Client: The target is a DUF86 domain-containing protein from Methanomicrobiales.

Target sequence: MSKREVKLYLTDIDDAVSAIQSYTKDMTYEQLLVDRKTREAIILNFVVIGEAIKKIPQEVIDRHPEVPWKEFAGMRDKMVHGYFMISPAIIWETSRHDLAPLADAVKVLLRENA

Starting minibinder sequence: DEIEELQSQPGFALRFFLLEADVQYLIDRIAELESSGDGDPEELAAHKARLVETKPKAELYRAALDARRAQ

Predicted complex (target, then binder):
């Protein structure tokens, strides 16, 4: 896989993470609970993240073991087959607490490949 | 103590989701195999054994998630 292809997948991840963070900024859990459109938009961006992660070479993944890469890819797999069964609590907690290591690592990796 | 350790791990909520999805899959698959006349007994036994191991873990993660949200 070329450096250009890896950069495109990293950019997809960065954009998707930024979108989720933007959607949940200044939002409460109670607001997310009643906002189906926002929950569906978040789910779509998690699917993008997990698909893109599956395309990143393992040697790139291994530079950032602090990131739960496998869990993001696994979440995408489950979401494709039943995303409507995902509780708002899980959508909230993953969006608010699990994205930062991924966001930070992707920004580092993009700088290294610039 | 154990709950606090789980809450602090990167990807904690992601792992809980994966555990819940696995538990639901095992429950559904076991029911399907038990309702079938031709269900593979080795597959049924393996899924039951995996459910016994996985369900308590999913329950622990749920308790940890509920505790974090209460904070």
């Amino acid at each position: 896989m070329s450096k250009r292809e890896v950069k495109l997948y990293l950019t997809d991840i960065d954009d998707a993470v930024s979108a989720i963070q933007s959607y949940t900024k200044d939002m409460t859990y109670e607001q997310l609970l009643v906002d189906r459109k926002t929950r569906e938009a978040i789910i779509l961006n998690f699917v993008v993240i997990g698909e893109a992660i599956k395309k990143i070479p393992q040697e790139v993944i291994d530079r950032h073991p602090e990131v739960p890469w496998k869990e993001f890819a696994g979440m995408r797999d489950k979401m494709v087959h039943g995303y409507f069964m995902i509780s708002p609590a899980i959508i909230w907690e993953t969006s608010r607490h699990d994205l930062a290591p991924l966001a930070d690592a992707v920004k580092v990796l993009l700088r290294e490949n610039a | 103590d154990e709950i606090e350790e789980l809450q602090s791990q990167p990807g904690f909520a992601l792992r809980f989701f994966l555990l819940e999805a696995d538990v639901q899959y095992l429950i559904d698959r076991i029911a399907e195999l038990e309702s079938s006349g031709d269900g593979d007994p080795e597959e049924l036994a393996a899924h039951k054994a995996r459910l016994v191991e996985t369900k308590p873990k999913a329950e622990l993660y749920r308790a940890a998630l509920d505790a974090r949200r209460a904070q």

Consultant: All structures and outcomes here are computational predictions, with no experimental confirmation.

Client: What happens with the binder replacement L14Y?

Consultant: It is predicted to destabilize the complex severely. Leu14, in the binder's second helix, nestles against the target's Glu71, Phe72, Met75, Thr94 and Asp98, and its backbone hydrogen-bonds to Asp98. With tyrosine, the binder cannot be placed reliably, suggesting that the ring is too bulky for this partly hydrophobic pocket. The starting design remains the reference for comparison.

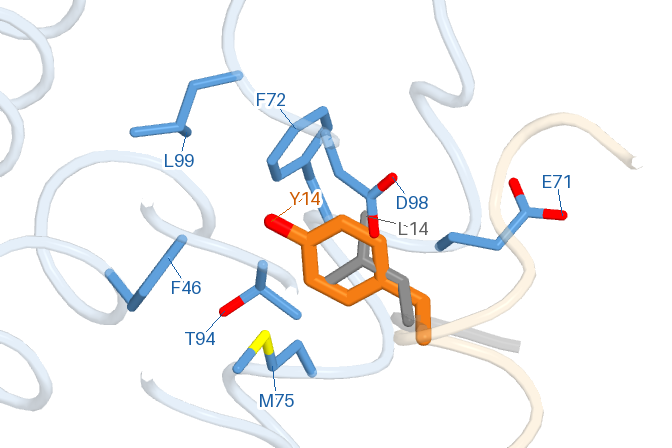
L14Y is shown with the old side chain in gray, the new one in orange and target residues, including Phe72, Met75 and Thr94, in blue. In every panel, a dashed line is a polar contact in that particular model; a bond that most other predictions lack is treated as absent in the text.

Client: What about R15K, next door?

Consultant: This variant outperforms the start in silico and becomes the reference. Arg15 forms a salt bridge with the target's Glu71; lysine keeps the positive charge and rests against Glu71, but without that bridge. A backbone hydrogen bond to target Asp98 also shifts from binder Gly11 to Phe12. These contacts do not readily explain the gain.

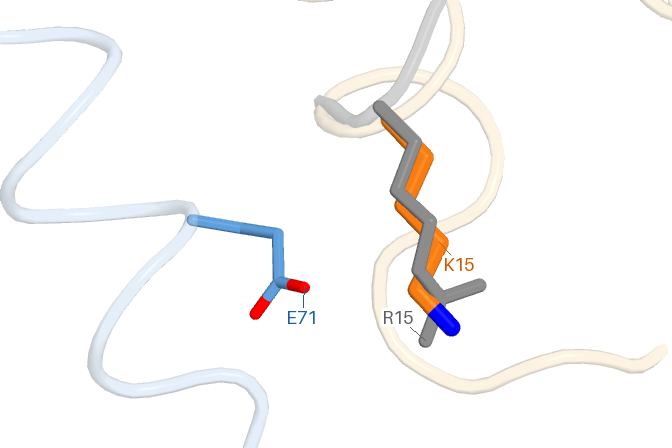
R15K is shown beside target Glu71.

Client: How does P10I fare?

Consultant: It is computed to be unfavorable, so proline stays. Pro10, in the loop before the binder's second helix, only grazes target Glu66 and Pro68. Isoleucine makes fuller contact with both, but binder Phe12 loses its backbone hydrogen bond to target Asp98. The loop shape that proline imposes may matter more than extra packing.

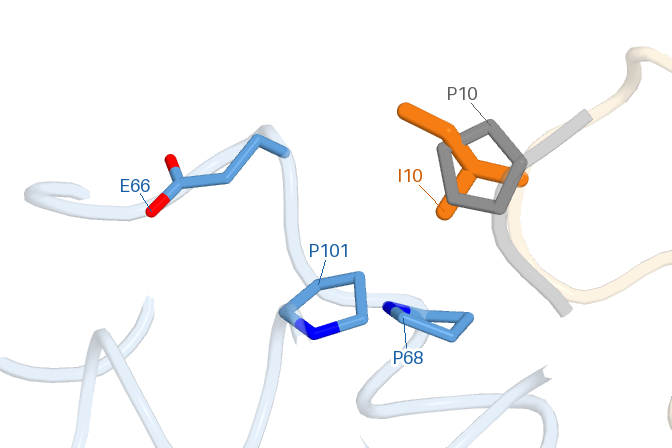
P10I appears with target Glu66, Pro68 and Pro101.

Client: And F17Y?

Consultant: That replacement is predicted to stabilize the complex, and it joins Lys15 in the reference. Phe17, on the binder's second helix, lies against target Met75, Lys78, Ile86 and Ile90. Tyrosine preserves this packing, adds contact with target Tyr83 and hydrogen-bonds to its backbone. The hydroxyl plausibly supplies a polar anchor at the edge of a hydrophobic patch, although contacts around binder Ala13 also rearrange.

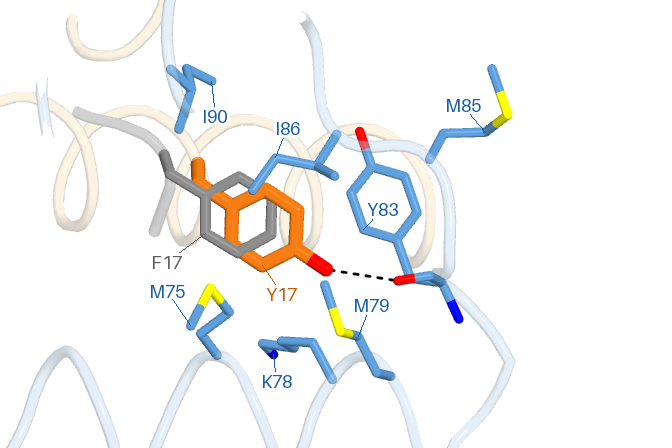
F17Y is drawn among target residues including Met75, Lys78, Tyr83, Ile86 and Ile90.

Client: What if P10A and G11D come together?

Consultant: The pair is predicted to be very harmful and is dropped. In the reference, binder Pro10 touches target Glu66 and Pro68, while the Gly11 backbone hydrogen-bonds to target Asp98. The variant has no dependable bound arrangement. Losing proline and glycine could reshape the loop, and the new aspartate could repel Asp98, but their effects cannot be separated.

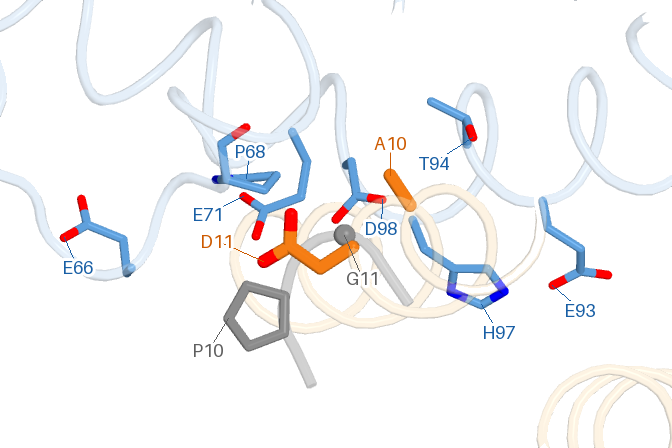
P10A and G11D are laid onto the earlier design's pose, near target Glu66, Pro68 and Asp98.

Client: What comes of K15R with Y17H?

Consultant: This variant underperforms the reference by a wide margin in silico. Its placement is uncertain, so neither Lys15's contact with target Glu71 nor Tyr17's packing has a clear counterpart. Arginine is already the less favored option at binder position 15, and the smaller, more polar histidine probably covers target Met75, Ile86 and Ile90 less well.

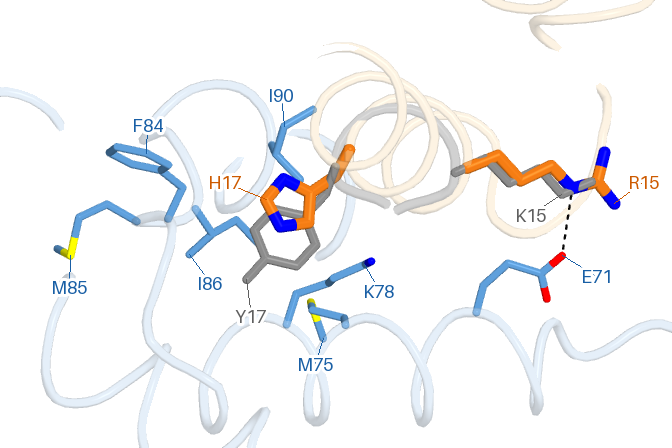
K15R and Y17H are shown with target residues including Glu71, Met75, Ile86 and Ile90.

Client: How about A21V?

Consultant: It is predicted to be harmful, and alanine is retained. Ala21 sits a helical turn beyond Tyr17, against the target's Lys78 and Tyr83. Valine touches the same residues, but binder Tyr17 and Gln24 lose their packing against Tyr83. The branched side chain may keep its neighbors from settling onto the target.

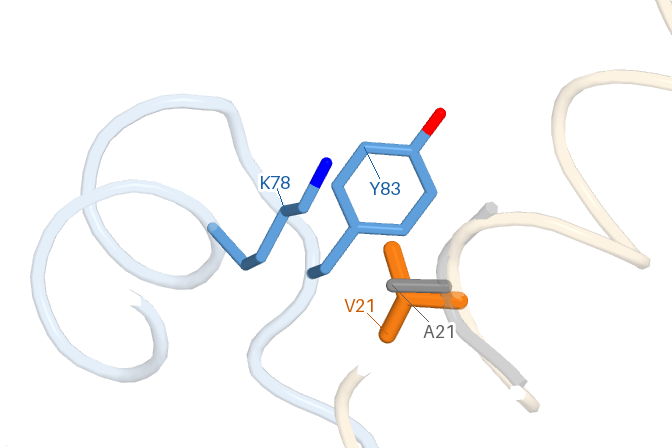
A21V is pictured with target Lys78 and Tyr83.

Client: What do P10Y and L18H do together?

Consultant: They are computed to be strongly unfavorable, so neither is kept. Tyr10 contacts target Pro101 in place of Glu66 and Pro68. On the binder's second helix, Leu18 lies against target Glu71, Gly74 and Lys78; histidine retains these, reaches Met75, and hydrogen-bonds to Lys78 and the Glu71 backbone. However, binder Tyr17 loses its hold on target Tyr83. The new hydrogen bonds apparently fail to compensate, though either replacement could be responsible.

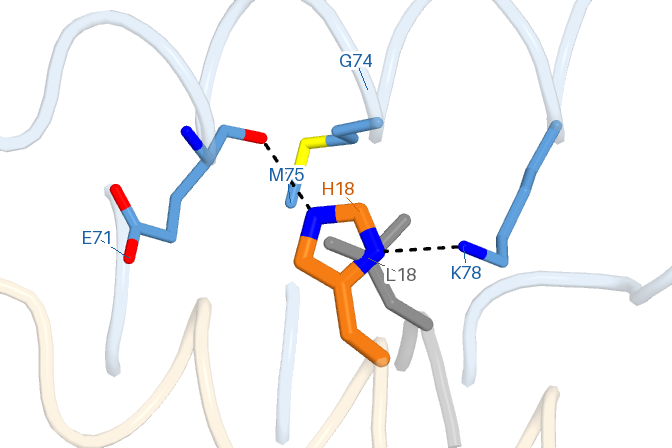
L18H is shown with target Glu71, Gly74, Met75 and Lys78.

Client: And L14Y combined with Y17Q?

Consultant: The combination is predicted to destabilize the complex greatly, leaving the reference unchanged. No convincing docked structure emerges. Tyrosine may again crowd Leu14's pocket by target Phe72 and Met75, while glutamine lacks the ring that Tyr17 sets against target Ile86 and Ile90. Since L14Y alone fares badly, glutamine's share is unclear.

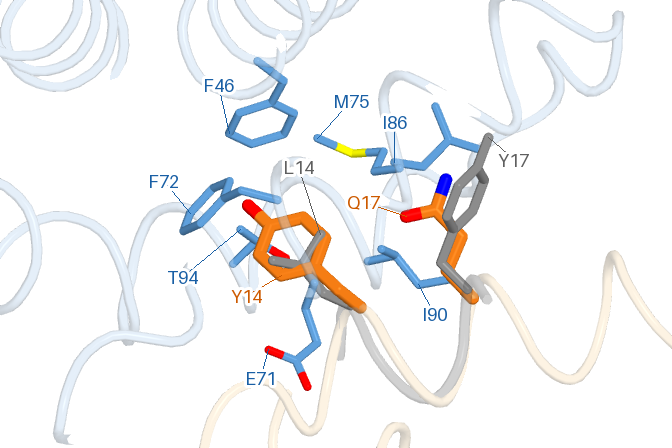
L14Y and Y17Q are superimposed on the earlier design's pose, with target Phe72, Met75, Ile86 and Ile90.

Client: What is the result for L18E?

Consultant: It underperforms heavily in silico, so Leu18 stays. Glutamate might seem a natural partner for target Lys78, yet it hardly reaches that residue and gives up leucine's contacts with target Glu71 and Gly74. This spot appears to prefer nonpolar packing, and a negative charge near Glu71 may add to the cost.

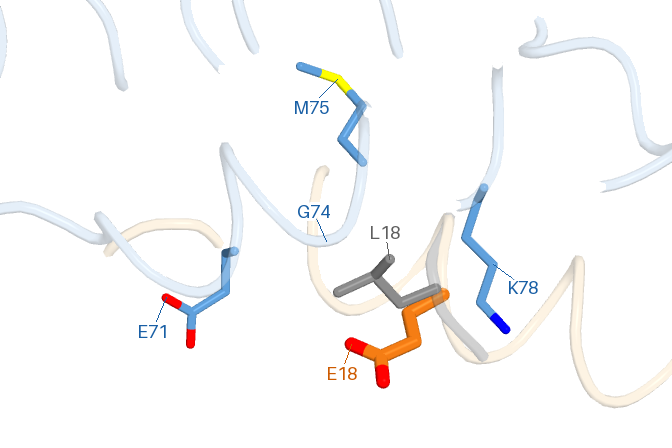
L18E appears alongside target Glu71, Gly74, Met75 and Lys78.

Client: And K15E?

Consultant: The charge reversal is computed to be highly unfavorable and is not carried forward. Where lysine rests against the target's Glu71, glutamate brings like charges together, making repulsion a likely cause. Binder Tyr17 also switches its hydrogen bond from the backbone of target Tyr83 to that of Phe84.

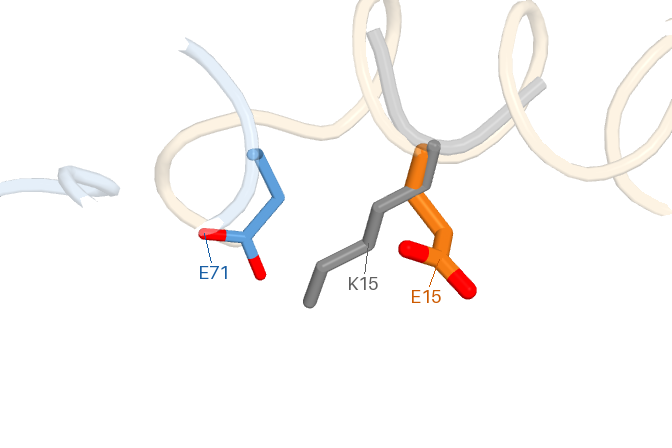
K15E is drawn next to target Glu71.

Client: How does A21Y compare with the reference?

Consultant: It underperforms in silico and is set aside. Tyrosine keeps alanine's contacts with target Lys78 and Tyr83 and adds Phe84. Meanwhile, binder Tyr17 moves its hydrogen bond to the Phe84 backbone, and binder Pro10 and Ala13 lose touch with target Glu66 and Ile90, respectively. The ring may gain local contact at the expense of fit elsewhere.

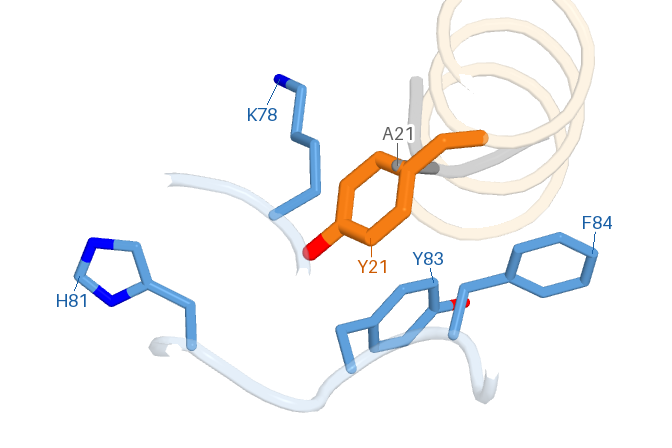
A21Y is shown with target Lys78, His81, Tyr83 and Phe84.

Client: What about A21L?

Consultant: Leucine is predicted to be very harmful, so Ala21 remains. It still meets target Lys78 and Tyr83, but, as with valine, binder Tyr17 and Gln24 no longer pack against Tyr83. Alanine seems to allow the best fit. Size alone cannot explain the order, since the larger tyrosine costs less than leucine.

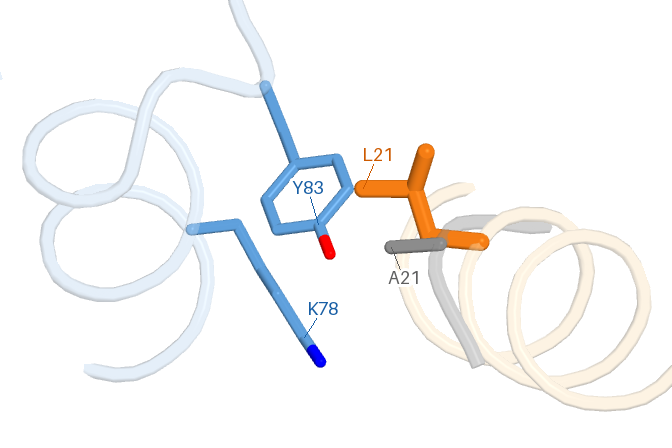
A21L is pictured beside target Lys78 and Tyr83.

Client: What happens with L14F and K15Y?

Consultant: Together they are predicted to destabilize the complex sharply, and both are discarded. The binder has no trustworthy position on the target. Phenylalanine may overfill Leu14's pocket by target Phe72 and Met75, while Tyr15 removes the positive charge beside target Glu71. Either change could account for the loss.

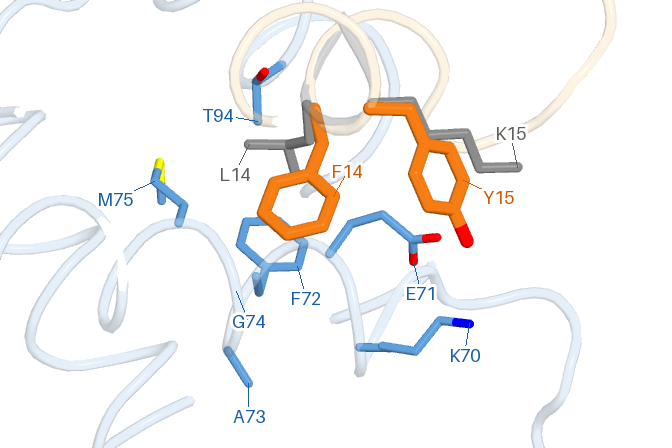
L14F and K15Y are overlaid on the earlier design's pose, near target Glu71, Phe72, Met75 and Thr94.

Client: And A13S with Y17F?

Consultant: This variant is computed to be markedly unfavorable, so the reference holds. Early in the binder's second helix, Ala13 touches target Ile90 and Glu93; serine trades Ile90 for Thr94 and gains a backbone hydrogen bond to target Asp98. Phe17 retains the hydrophobic contacts but loses both packing and hydrogen bonding with target Tyr83. The F17Y result suggests that the missing hydroxyl contributes, while serine's own effect is unknown.

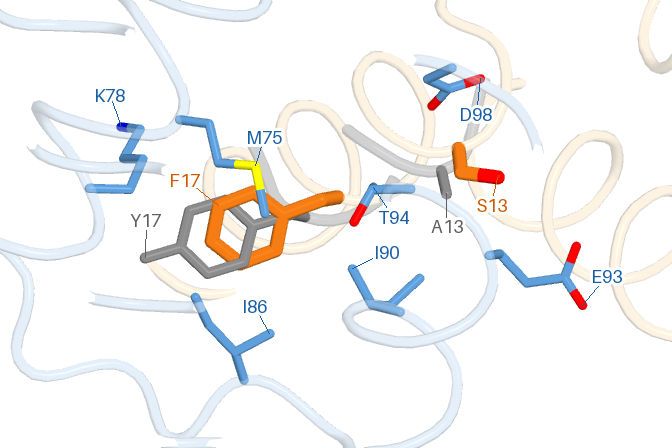
A13S and Y17F appear with target residues including Met75, Ile90, Glu93, Thr94 and Asp98.

Client: What do L14P and F16T do?

Consultant: The pair is predicted to be helpful and enters the reference. Pro14 keeps leucine's contacts with target Glu71, Phe72, Met75 and Thr94 and adds Asp98. Thr16 touches target Ile90, as phenylalanine does. The backbones of binder Phe12 and Ala13 now hydrogen-bond to Asp98 in place of Gly11. Proline is often tolerated in a helix's first turn, and its compact ring may suit this pocket, but neither replacement can be credited alone.

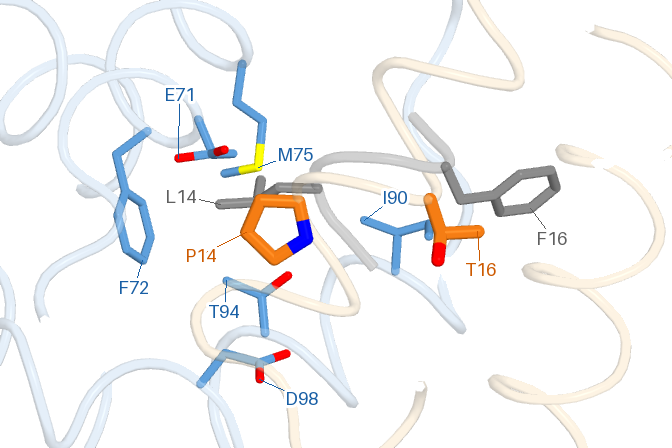
L14P and F16T are shown with target Glu71, Phe72, Met75, Ile90, Thr94 and Asp98.

Client: Which design is best overall?

Consultant: The variant carrying L14P, R15K, F16T and F17Y, which far outperforms the start in silico and has a confidently predicted interface.

Its sequence: DEIEELQSQPGFAPKTYLLEADVQYLIDRIAELESSGDGDPEELAAHKARLVETKPKAELYRAALDARRAQ

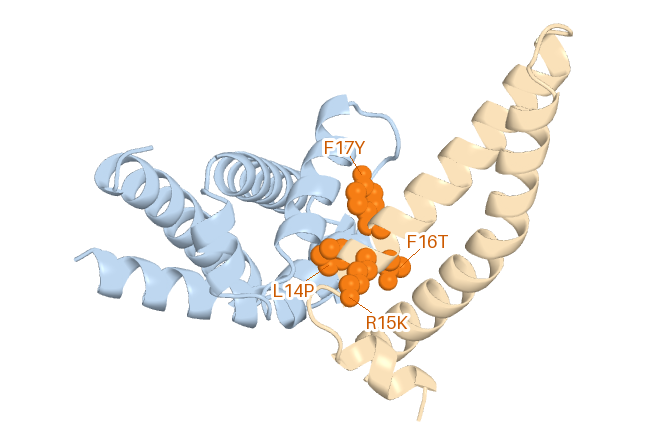
The whole final complex is shown with the target in pale blue, the binder in pale orange and the side chains that differ from the start as orange spheres.

Client: So what does this target want from a binder?

Consultant: The predictions favor a helix anchored by binder positions 14, 17 and 18. Position 14 suits a nonaromatic, nonpolar residue, proline or leucine, against target Phe72, Met75 and Thr94. Position 17 favors tyrosine, whose ring covers target Met75, Ile86 and Ile90 while its hydroxyl reaches the target backbone, at Phe84 in the final design. Leucine is favored at 18, lysine at 15 beside target Glu71, and alanine at 21 against target Lys78. Threonine is accommodated at 16, at least alongside Pro14.

Around this core, the best design keeps its Pro10 and Gly11 loop and offers backbone hydrogen bonds to target Asp98. Binder Asp22 forms a salt bridge with target Lys78, and binder Arg68 with target Glu93 and Asp98, though no variant tests those binder positions.

The predictions argue against aromatic rings at binder position 14, negative charge at 15 or 18, larger side chains at 21, and giving up Pro10 or Tyr17. They favor preserving the fit of the whole helix over adding contacts at a single position.